Nanobody Variants Against a Phage Tail Assembly Protein from Brucella

Target, phage tail assembly protein from Brucella (the sequence may be one domain of it): MENELTIPHKLLVPINDENGGKITELAFTEPDVGQMIDVEETSHREVERTMRMLAMMCGLPFQVFRKIKGRDIAQIVAKTESILGNVK

Starting binder, a 124-residue nanobody: QVQLVESGGGLVQPGGSLRLSCAASGFTSGILVMAWFRQAPGKEREGVSWLKTSDGSTTYVDSVKDRFTISRHNANNTVYLQMNMLKPEDTAIYYCAAGPYVTDNRGASGMTYWGQGTQVTVSS

Backbone model:
Amino acid sequence: MENELTIPHKLLVPINDENGGKITELAFTEPDVGQMIDVEETSHREVERTMRMLAMMCGLPFQVFRKIKGRDIAQIVAKTESILGNVK
Amino acid sequence: QVQLVESGGGLVQPGGSLRLSCAASGFTSGILVMAWFRQAPGKEREGVSWLKTSDGSTTYVDSVKDRFTISRHNANNTVYLQMNMLKPEDTAIYYCAAGPYVTDNRGASGMTYWGQGTQVTVSS
């Protein structure tokens, strides 16, 4: 419970949510097998599947997650590598 | 399916104190913020206090600063709102909320889970 694996990340460049707020910090949690399976069916492209997994792991709609800038995504990928599932 | 249940509301005289509790059950990963909101009759729901679960940091709306304290006990799933020096303007239904991300406006838009609310009435 209190040992849940959660990786926080403060955005270098805040992004807008769907309701006018600016998201400034996210938290990524380890995906379960069901989430990994769901992502496998969303796209033929491995990069897109990886990004959709990350969106699911932080509780964002993909359309919002797509607004994250490259310098943030590079850090997010590095921080989450150990808990990011193998998405083919 | 996180469930949030508030308790501790009631009727109190101006200058008095109340402690609200929010019990969380059915944990999901991905909760970064726990918060209290309130809604007075005929008004919009407003944020009161926020606690970030990753490091315990807290934030308050100016109108309750130095009177209200949000806290969470070590390793338990209960968040509290200690309300001191209560004023009639604090009369509202108080809601516990939780969400996966932090926003700059501290608004309700980032909150995924909501409790049923508990009534606080401050009246002489």

The starting nanobody meets the target mainly through its third loop, CDR3. There, the binder's V102 and D104 pair backbone to backbone with a target strand, at target T24 and E25 and at target K22. Around that pairing, binder Y101 hydrogen-bonds to target D17 and lies against target I23, L26 and L60, while binder T103 rests on target K22 and I23. Binder S109 reaches target D17 and N19 in a loop. CDR1 adds L32, against target E25, L26 and A27, and S29, against target E4 and T29. CDR2 adds K52, which forms a salt bridge with target E25. The site therefore mixes an exposed strand edge, greasy patches and several charges.

Every structure and every outcome below is a computed prediction, not a laboratory measurement. Each candidate is compared with the template, meaning the best-ranked design up to that point. Both chains are numbered sequentially.

1. Candidate 1 carries T103S/A108S, two swaps in CDR3. It is a poorer predicted binder than the template, which stays in place. In the template, T103 lies against target K22 and I23, while A108 has no steady contact with the target. The candidate's own interface is not modelled with confidence, so its new contacts cannot be read. Serine lacks threonine's methyl group, and a slightly thinner contact at 103 may contribute, but the two swaps are not separated.

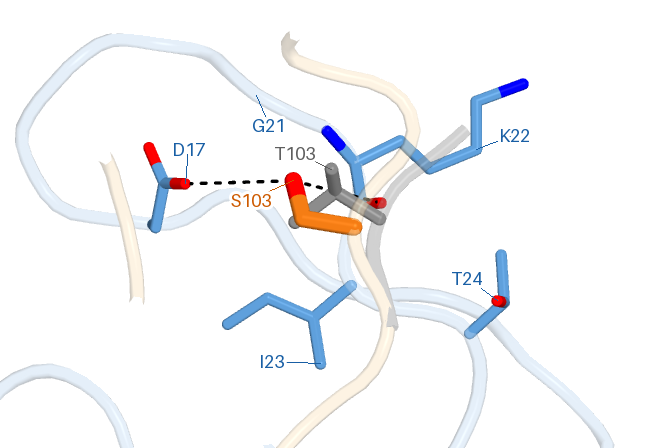
Close-up of T103S, with the old side chain in gray, the new one in orange and target residues D17, G21, K22, I23 and T24 in blue. In every panel, a dashed line is a polar contact in that particular model; some don't hold up in repeat predictions, and the text doesn't count them.

2. Candidate 2 carries G30N/Y101S/S109R, one swap in CDR1 and two in CDR3. Computed binding goes down by a large margin, and the template is kept. G30 only grazes target T29. Y101 does much more, with a hydrogen bond to target D17 and contact with target I23, L26 and L60, and S109 hydrogen-bonds to target D17 and touches N19. The variant's placement is too uncertain to show what replaces these contacts. Serine has no aromatic ring to cover the greasy patch, which is a likely part of the loss, though the other two swaps may share in it.

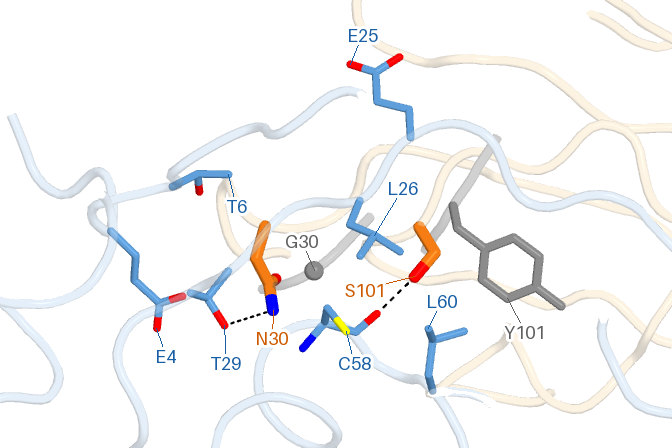
Close-up of Y101S and G30N near target residues E4, T6, E25, L26, T29, C58 and L60.

3. Candidate 3 carries G30E/V102I, in CDR1 and CDR3. It comes out behind in the prediction, so the template does not change. V102 sits in the strand pairing, bonded through its backbone to target T24 and E25, with its side chain against E25. G30 makes only slight contact with target T29. No reliable pose is available for the pair. Glutamate at 30 would bring negative charge to a region that includes target E4, and repulsion there is one possible reason. The effect of the longer isoleucine cannot be told apart from it.

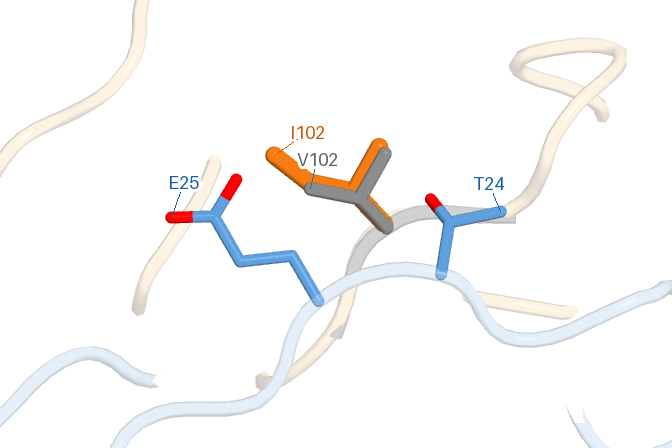
Close-up of V102I near target residues T24 and E25.

4. Candidate 4 carries T28I/N105Y, in CDR1 and CDR3. It is strongly disfavored by the calculation, and the template remains. Both original side chains sit at the margins: T28 grazes target E4, and N105 grazes target G20 and G21. Neither has much contact to lose, and the candidate's interface is not predicted with confidence. The contacts therefore do not explain so large a drop.

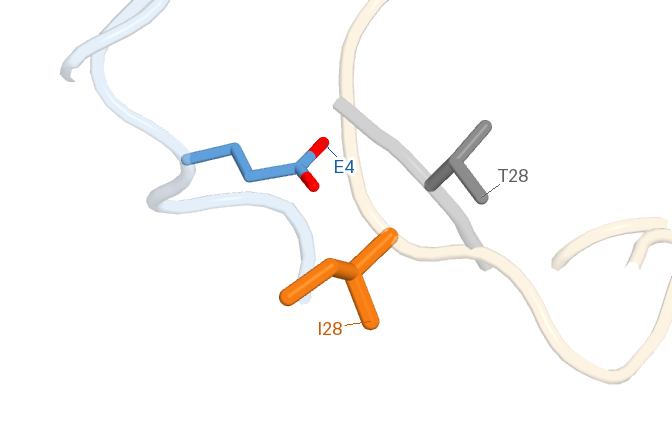
Close-up of T28I near target residue E4, with the variant laid onto the earlier design's pose.

5. Candidate 5 carries S29A/T103S, in CDR1 and CDR3. It scores below the template, which is retained. S29 lies against target E4 and T29, and T103 against target K22 and I23. Both replacements are smaller than the residues they replace, so reduced contact is a reasonable inference. The uncertain pose cannot confirm it, nor show which swap matters more.

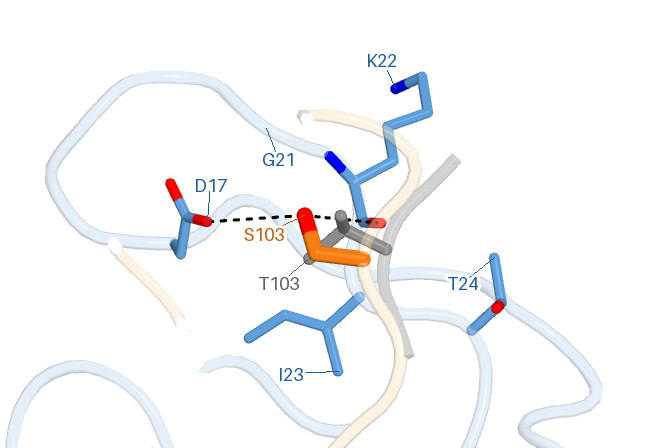
Close-up of T103S near target residues D17, G21, K22, I23 and T24.

6. Candidate 6 carries G30D alone, in CDR1. It is a far poorer predicted binder, and the template holds. Because this is a single swap, the result belongs to position 30. The glycine there has only a light touch on target T29, so little contact is given up. Aspartate, however, adds a negative charge in a neighborhood that includes target E4, and repulsion is the likeliest simple reason. The variant's own pose is not dependable enough to test this.

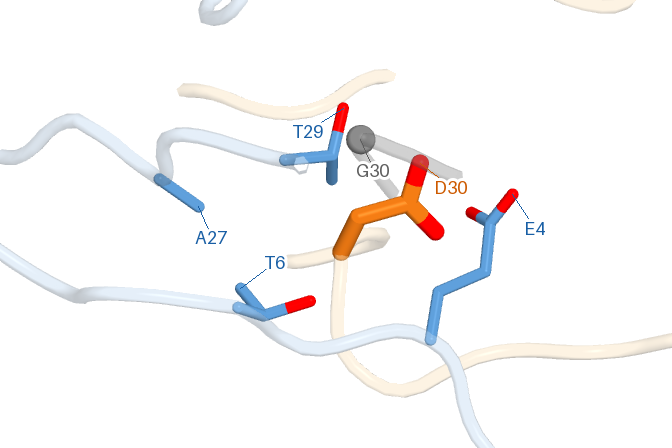
Close-up of G30D near target residues E4, T6, A27 and T29.

7. Candidate 7 carries S54N/T103S/D104T, one swap in CDR2 and two in CDR3. It comes out ahead in the prediction and becomes the new template. S54 only brushes target P8 and E25, whereas N54 hydrogen-bonds to target E25. T103 lies on target K22 and I23, while S103 hydrogen-bonds to target D17 and to the backbone of K22. T104 keeps the backbone pairing with K22 that D104 had, along with a side-chain hydrogen bond to the K22 backbone. The added hydrogen bonds at 54 and 103 plausibly help. T103S appears in two earlier candidates that lost ground, so the gain belongs to the trio and not to any one swap.

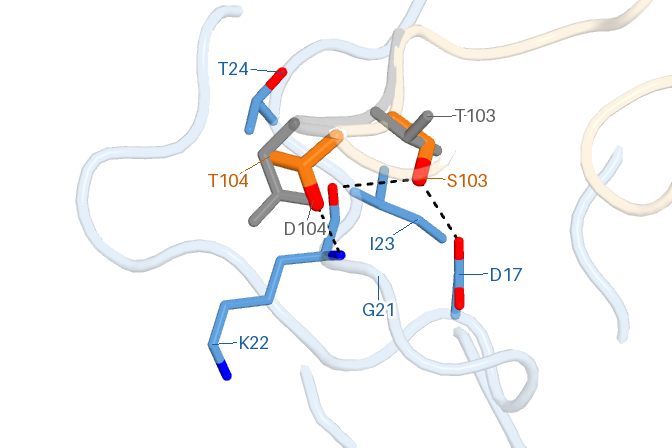
Close-up of T103S and D104T near target residues D17, G21, K22, I23 and T24.

8. Candidate 8 carries N105G/S109N/G110A, all in CDR3. Computed binding goes down, and candidate 7 remains the template. In that template, N105 hydrogen-bonds to the backbone of target N19. G105 only skims target G21 and K22. N109 keeps the contact S109 made with target N19 and adds a hydrogen bond to it, while position 110 has no steady contact before or after. Glycine has no side chain with which to hold N19, so the lost bond at 105 is the plainest candidate cause, although the three swaps were made together.

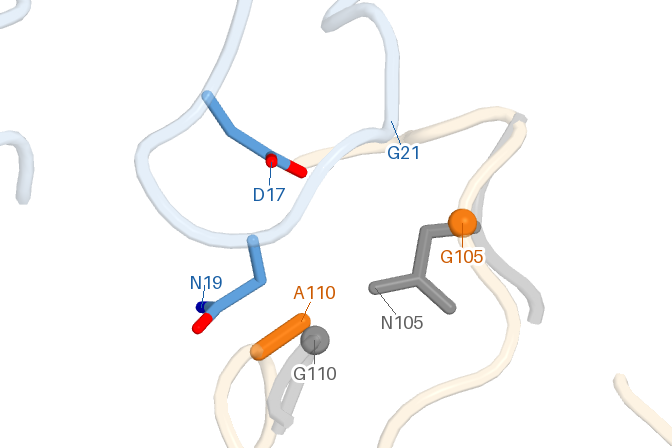
Close-up of N105G and G110A near target residues D17, N19 and G21.

9. Candidate 9 carries G30M/G99S, in CDR1 and CDR3. It is favored by the calculation and becomes the new template. G30 barely reaches target T6 and T29. M30 lies against target T6 and A27, and its backbone hydrogen-bonds to T29. S99 touches nothing steadily, as G99 did before it, but S109 gains a backbone hydrogen bond to target N19. The uncharged, greasy methionine offers contact surface that glycine lacks, which probably helps, though a contribution from G99S cannot be excluded.

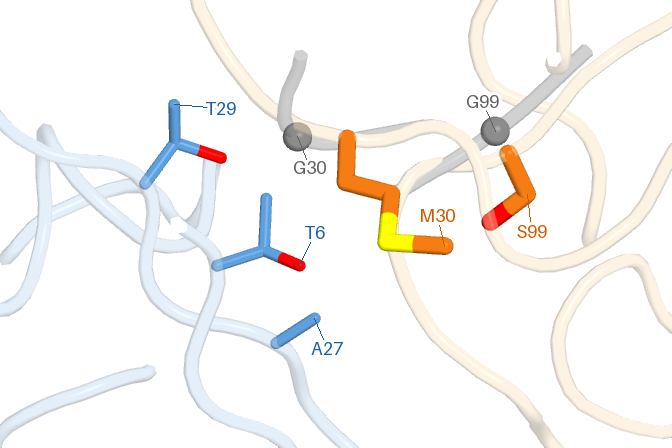
Close-up of G30M and G99S near target residues T6, A27 and T29.

10. Candidate 10 carries N105R alone, in CDR3. It scores far below the template, which stays as candidate 9. N105 hydrogen-bonds to the backbone of target N19. R105 loses that bond and lies against target G20 and G21 instead. Elsewhere, Y101 gains contact with target D17, but M30 loses its backbone bond to T29 and S109 its packing on N19. The result suggests that the long arginine's new contact does not make up for the bond asparagine provided.

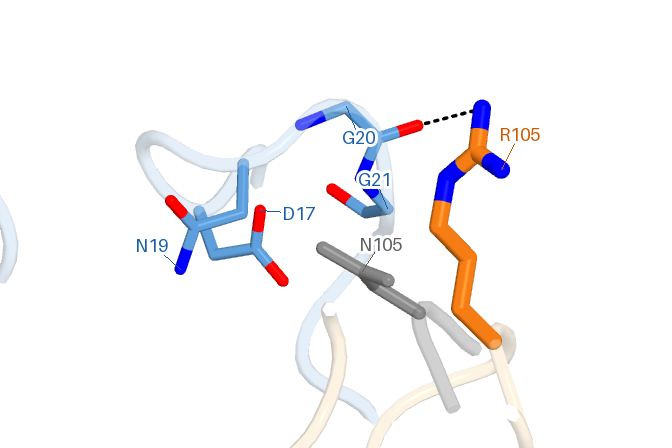
Close-up of N105R near target residues D17, N19, G20 and G21.

11. Candidate 11 carries S29V alone, in CDR1. It is a better predicted binder than the template and takes its place. The contacts hardly differ: S29 and V29 both lie lightly near target T29, M56, M57, C58 and G59. As a single swap, the gain can be assigned to position 29, but the listed contacts do not explain it.

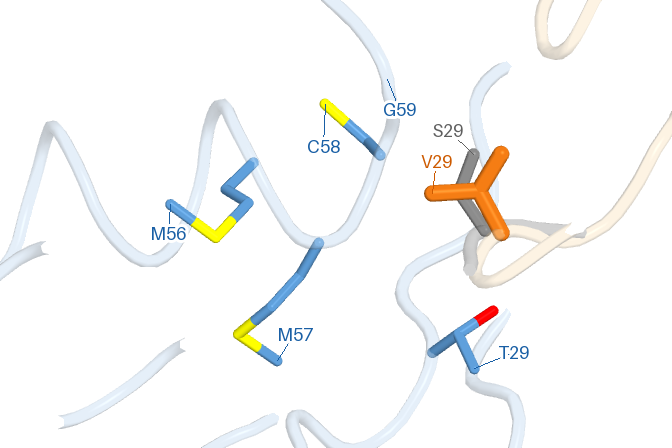
Close-up of S29V near target residues T29, M56, M57, C58 and G59.

12. Candidate 12 carries L32F/S109Q, in CDR1 and CDR3. It comes out far behind in the prediction, and candidate 11 remains the template. F32 still lies against target E25, L26 and A27, as L32 does, and Q109 keeps both the backbone bond to target N19 and the packing on it. V29 gains contact with target M57, but N54 loses its hydrogen bond to target E25. That one lost bond may contribute, yet the contacts do not fully account for so large a drop.

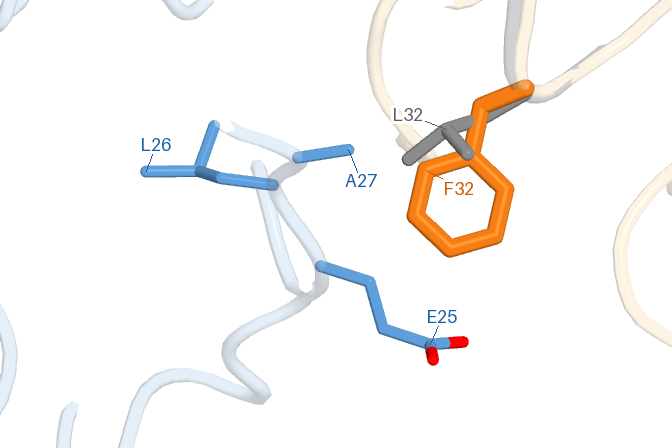
Close-up of L32F near target residues E25, L26 and A27.

13. Candidate 13 carries L32P/N54Y/S109N, spread over all three loops. Computed binding falls heavily, so the template is unchanged. L32 covers target E25, L26 and A27, while P32 reaches only A27. Y54 keeps the hydrogen bond to target E25 and adds contact with P8. N109 keeps the backbone bond to target N19 but loses its packing there, and M30 loses A27. Reduced greasy contact around 32 is the clearest likely cost, though the swaps are not tested separately.

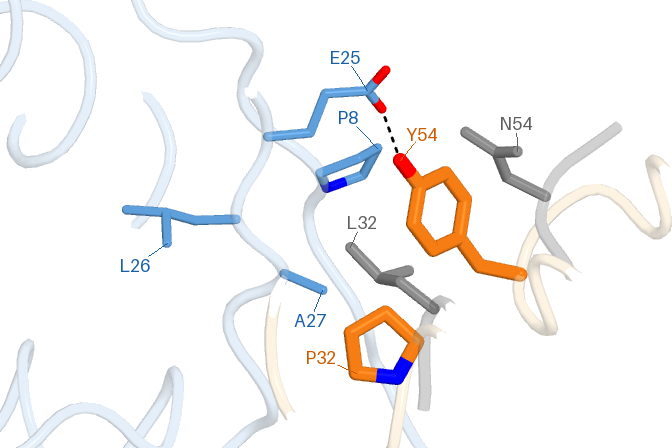
Close-up of N54Y and L32P near target residues P8, E25, L26 and A27.

14. Candidate 14 carries Y101W/S103G, both in CDR3. It is strongly disfavored by the calculation, and the template stays. W101 keeps contact with target I23 and L60 and adds D17. S103 had hydrogen bonds to target D17 and to the backbone of K22, but G103 only grazes K22, I23 and T24. N105 also loses its bond to the N19 backbone. Glycine has no side chain to replace serine's bonds, which probably accounts for some of the loss. The share due to tryptophan is unknown.

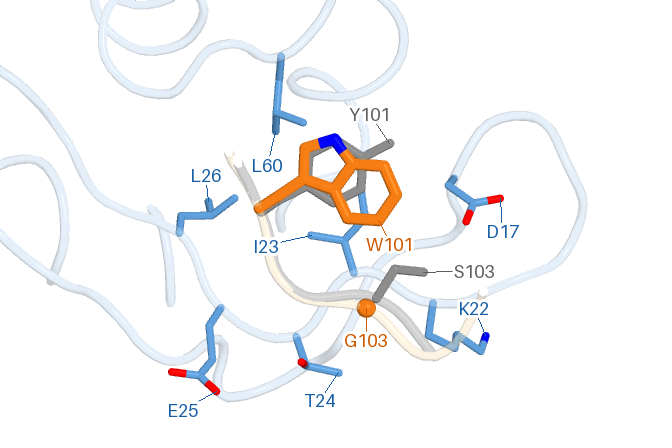
Close-up of Y101W and S103G near target residues D17, K22, I23, T24, E25, L26 and L60.

15. Candidate 15 carries V102Q/N105L, both in CDR3. It is a far poorer predicted binder, and the template is kept. V102 supplies the strand pairing with target T24 and E25 and rests on E25, while N105 bonds to the backbone of target N19. The variant's contacts cannot be read with confidence. Leucine's side chain cannot form hydrogen bonds, so the N19 contact is probably lost, but glutamine at 102 may matter as much.

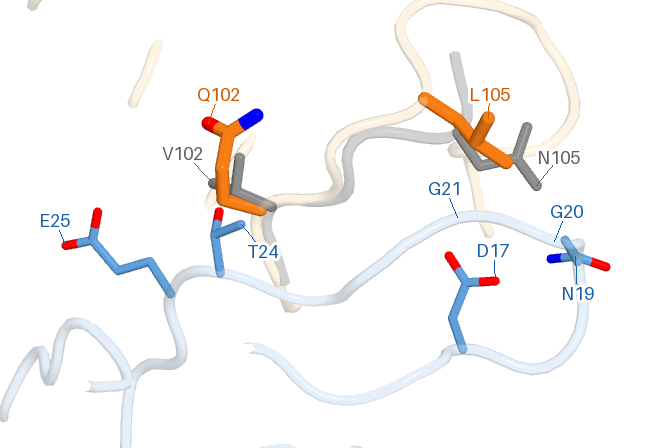
Close-up of V102Q and N105L near target residues D17, N19, G20, G21, T24 and E25.

16. Candidate 16 carries L32A/Y101P/S103F, one swap in CDR1 and two in CDR3. It falls far short of the template in the prediction, and nothing is carried forward. The three original residues cover target E25, L26 and A27 (L32), cover I23 and L60 (Y101), and hydrogen-bond to D17 and the K22 backbone (S103). The model gives no trustworthy placement for the replacements. Phenylalanine's side chain cannot make serine's hydrogen bonds, and alanine and proline are smaller than what they replace. A combined loss is likely, but it cannot be divided among them.

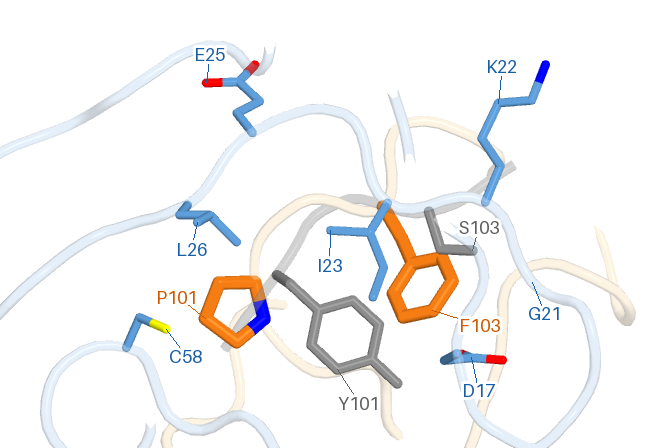
Close-up of S103F and Y101P near target residues D17, G21, K22, I23, E25, L26 and C58.

17. Candidate 17 carries Y101L/T104Y/S109Y, all in CDR3. Computed binding drops by a large margin, and candidate 11 is still the template. Y101 covers target I23 and L60, T104 bonds to K22 through both backbone and side chain, and S109 bonds to target N19 through its backbone. The new interface is not resolved with confidence. Two bulky tyrosines replacing small residues may crowd the loop, though leucine at 101 could also be responsible.

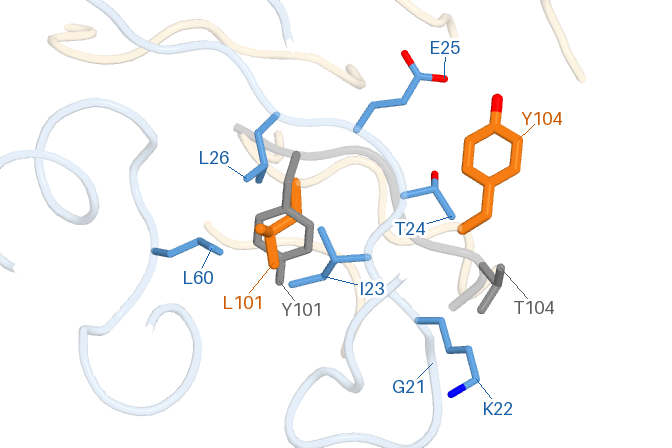
Close-up of Y101L and T104Y near target residues G21, K22, I23, T24, E25, L26 and L60, with the variant laid onto the earlier design's pose.

The best-ranked design overall is candidate 11. It differs from the starting nanobody by S29V, G30M, S54N, G99S, T103S and D104T, and it ranks far above that start in the prediction, with a confidently modelled interface.

Final binder: QVQLVESGGGLVQPGGSLRLSCAASGFTVMILVMAWFRQAPGKEREGVSWLKTNDGSTTYVDSVKDRFTISRHNANNTVYLQMNMLKPEDTAIYYCAASPYVSTNRGASGMTYWGQGTQVTVSS

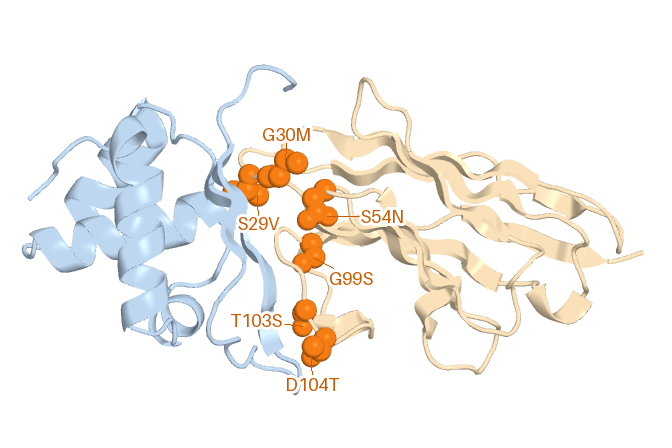
The whole final complex, with the target in pale blue, the binder in pale orange and the side chains that differ from the start as orange spheres.

What this target wants from a binder, as far as the predictions show, is a CDR3 that pairs with its strand at K22, T24 and E25, framed by small polar side chains and supported by greasy contacts from CDR1. In CDR3, V102 and T104 carry the pairing. Isoleucine or glutamine at 102 and tyrosine at 104 appear only in candidates that lose, always alongside other swaps. Position 103 favors serine in the final setting, where it bonds to target D17 and K22, although the same serine sits in two losing pairs on the starting design. Glycine and phenylalanine there also appear only in losing combinations.

Position 105 favors asparagine, which holds the backbone of target N19. Arginine alone is heavily disfavored, and tyrosine, glycine and leucine fare badly in company. Serine is the safest choice at 109, since every combination that replaces it loses. Tyrosine at 101, over target I23 and L60, likewise has no successful replacement, tryptophan included.

In CDR1, position 30 favors methionine, with some doubt because G99S came with it, and aspartate there is clearly to be avoided. Valine at 29 is favored on its own evidence, though the reason is unclear. Leucine at 32 covers target E25, L26 and A27, and phenylalanine, proline and alanine all appear in losing combinations. In CDR2, asparagine at 54 joins K52 in engaging target E25. K52, whose positive charge suits that glutamate, was never varied, so keeping it is sensible but untested.

The predictions thus favor keeping the strand pairing, matching target E25 with positive or hydrogen-bonding groups, and covering the greasy patches with uncharged side chains. They warn against negative charge near target E4 and against giving up the small hydrogen-bonding residues of CDR3.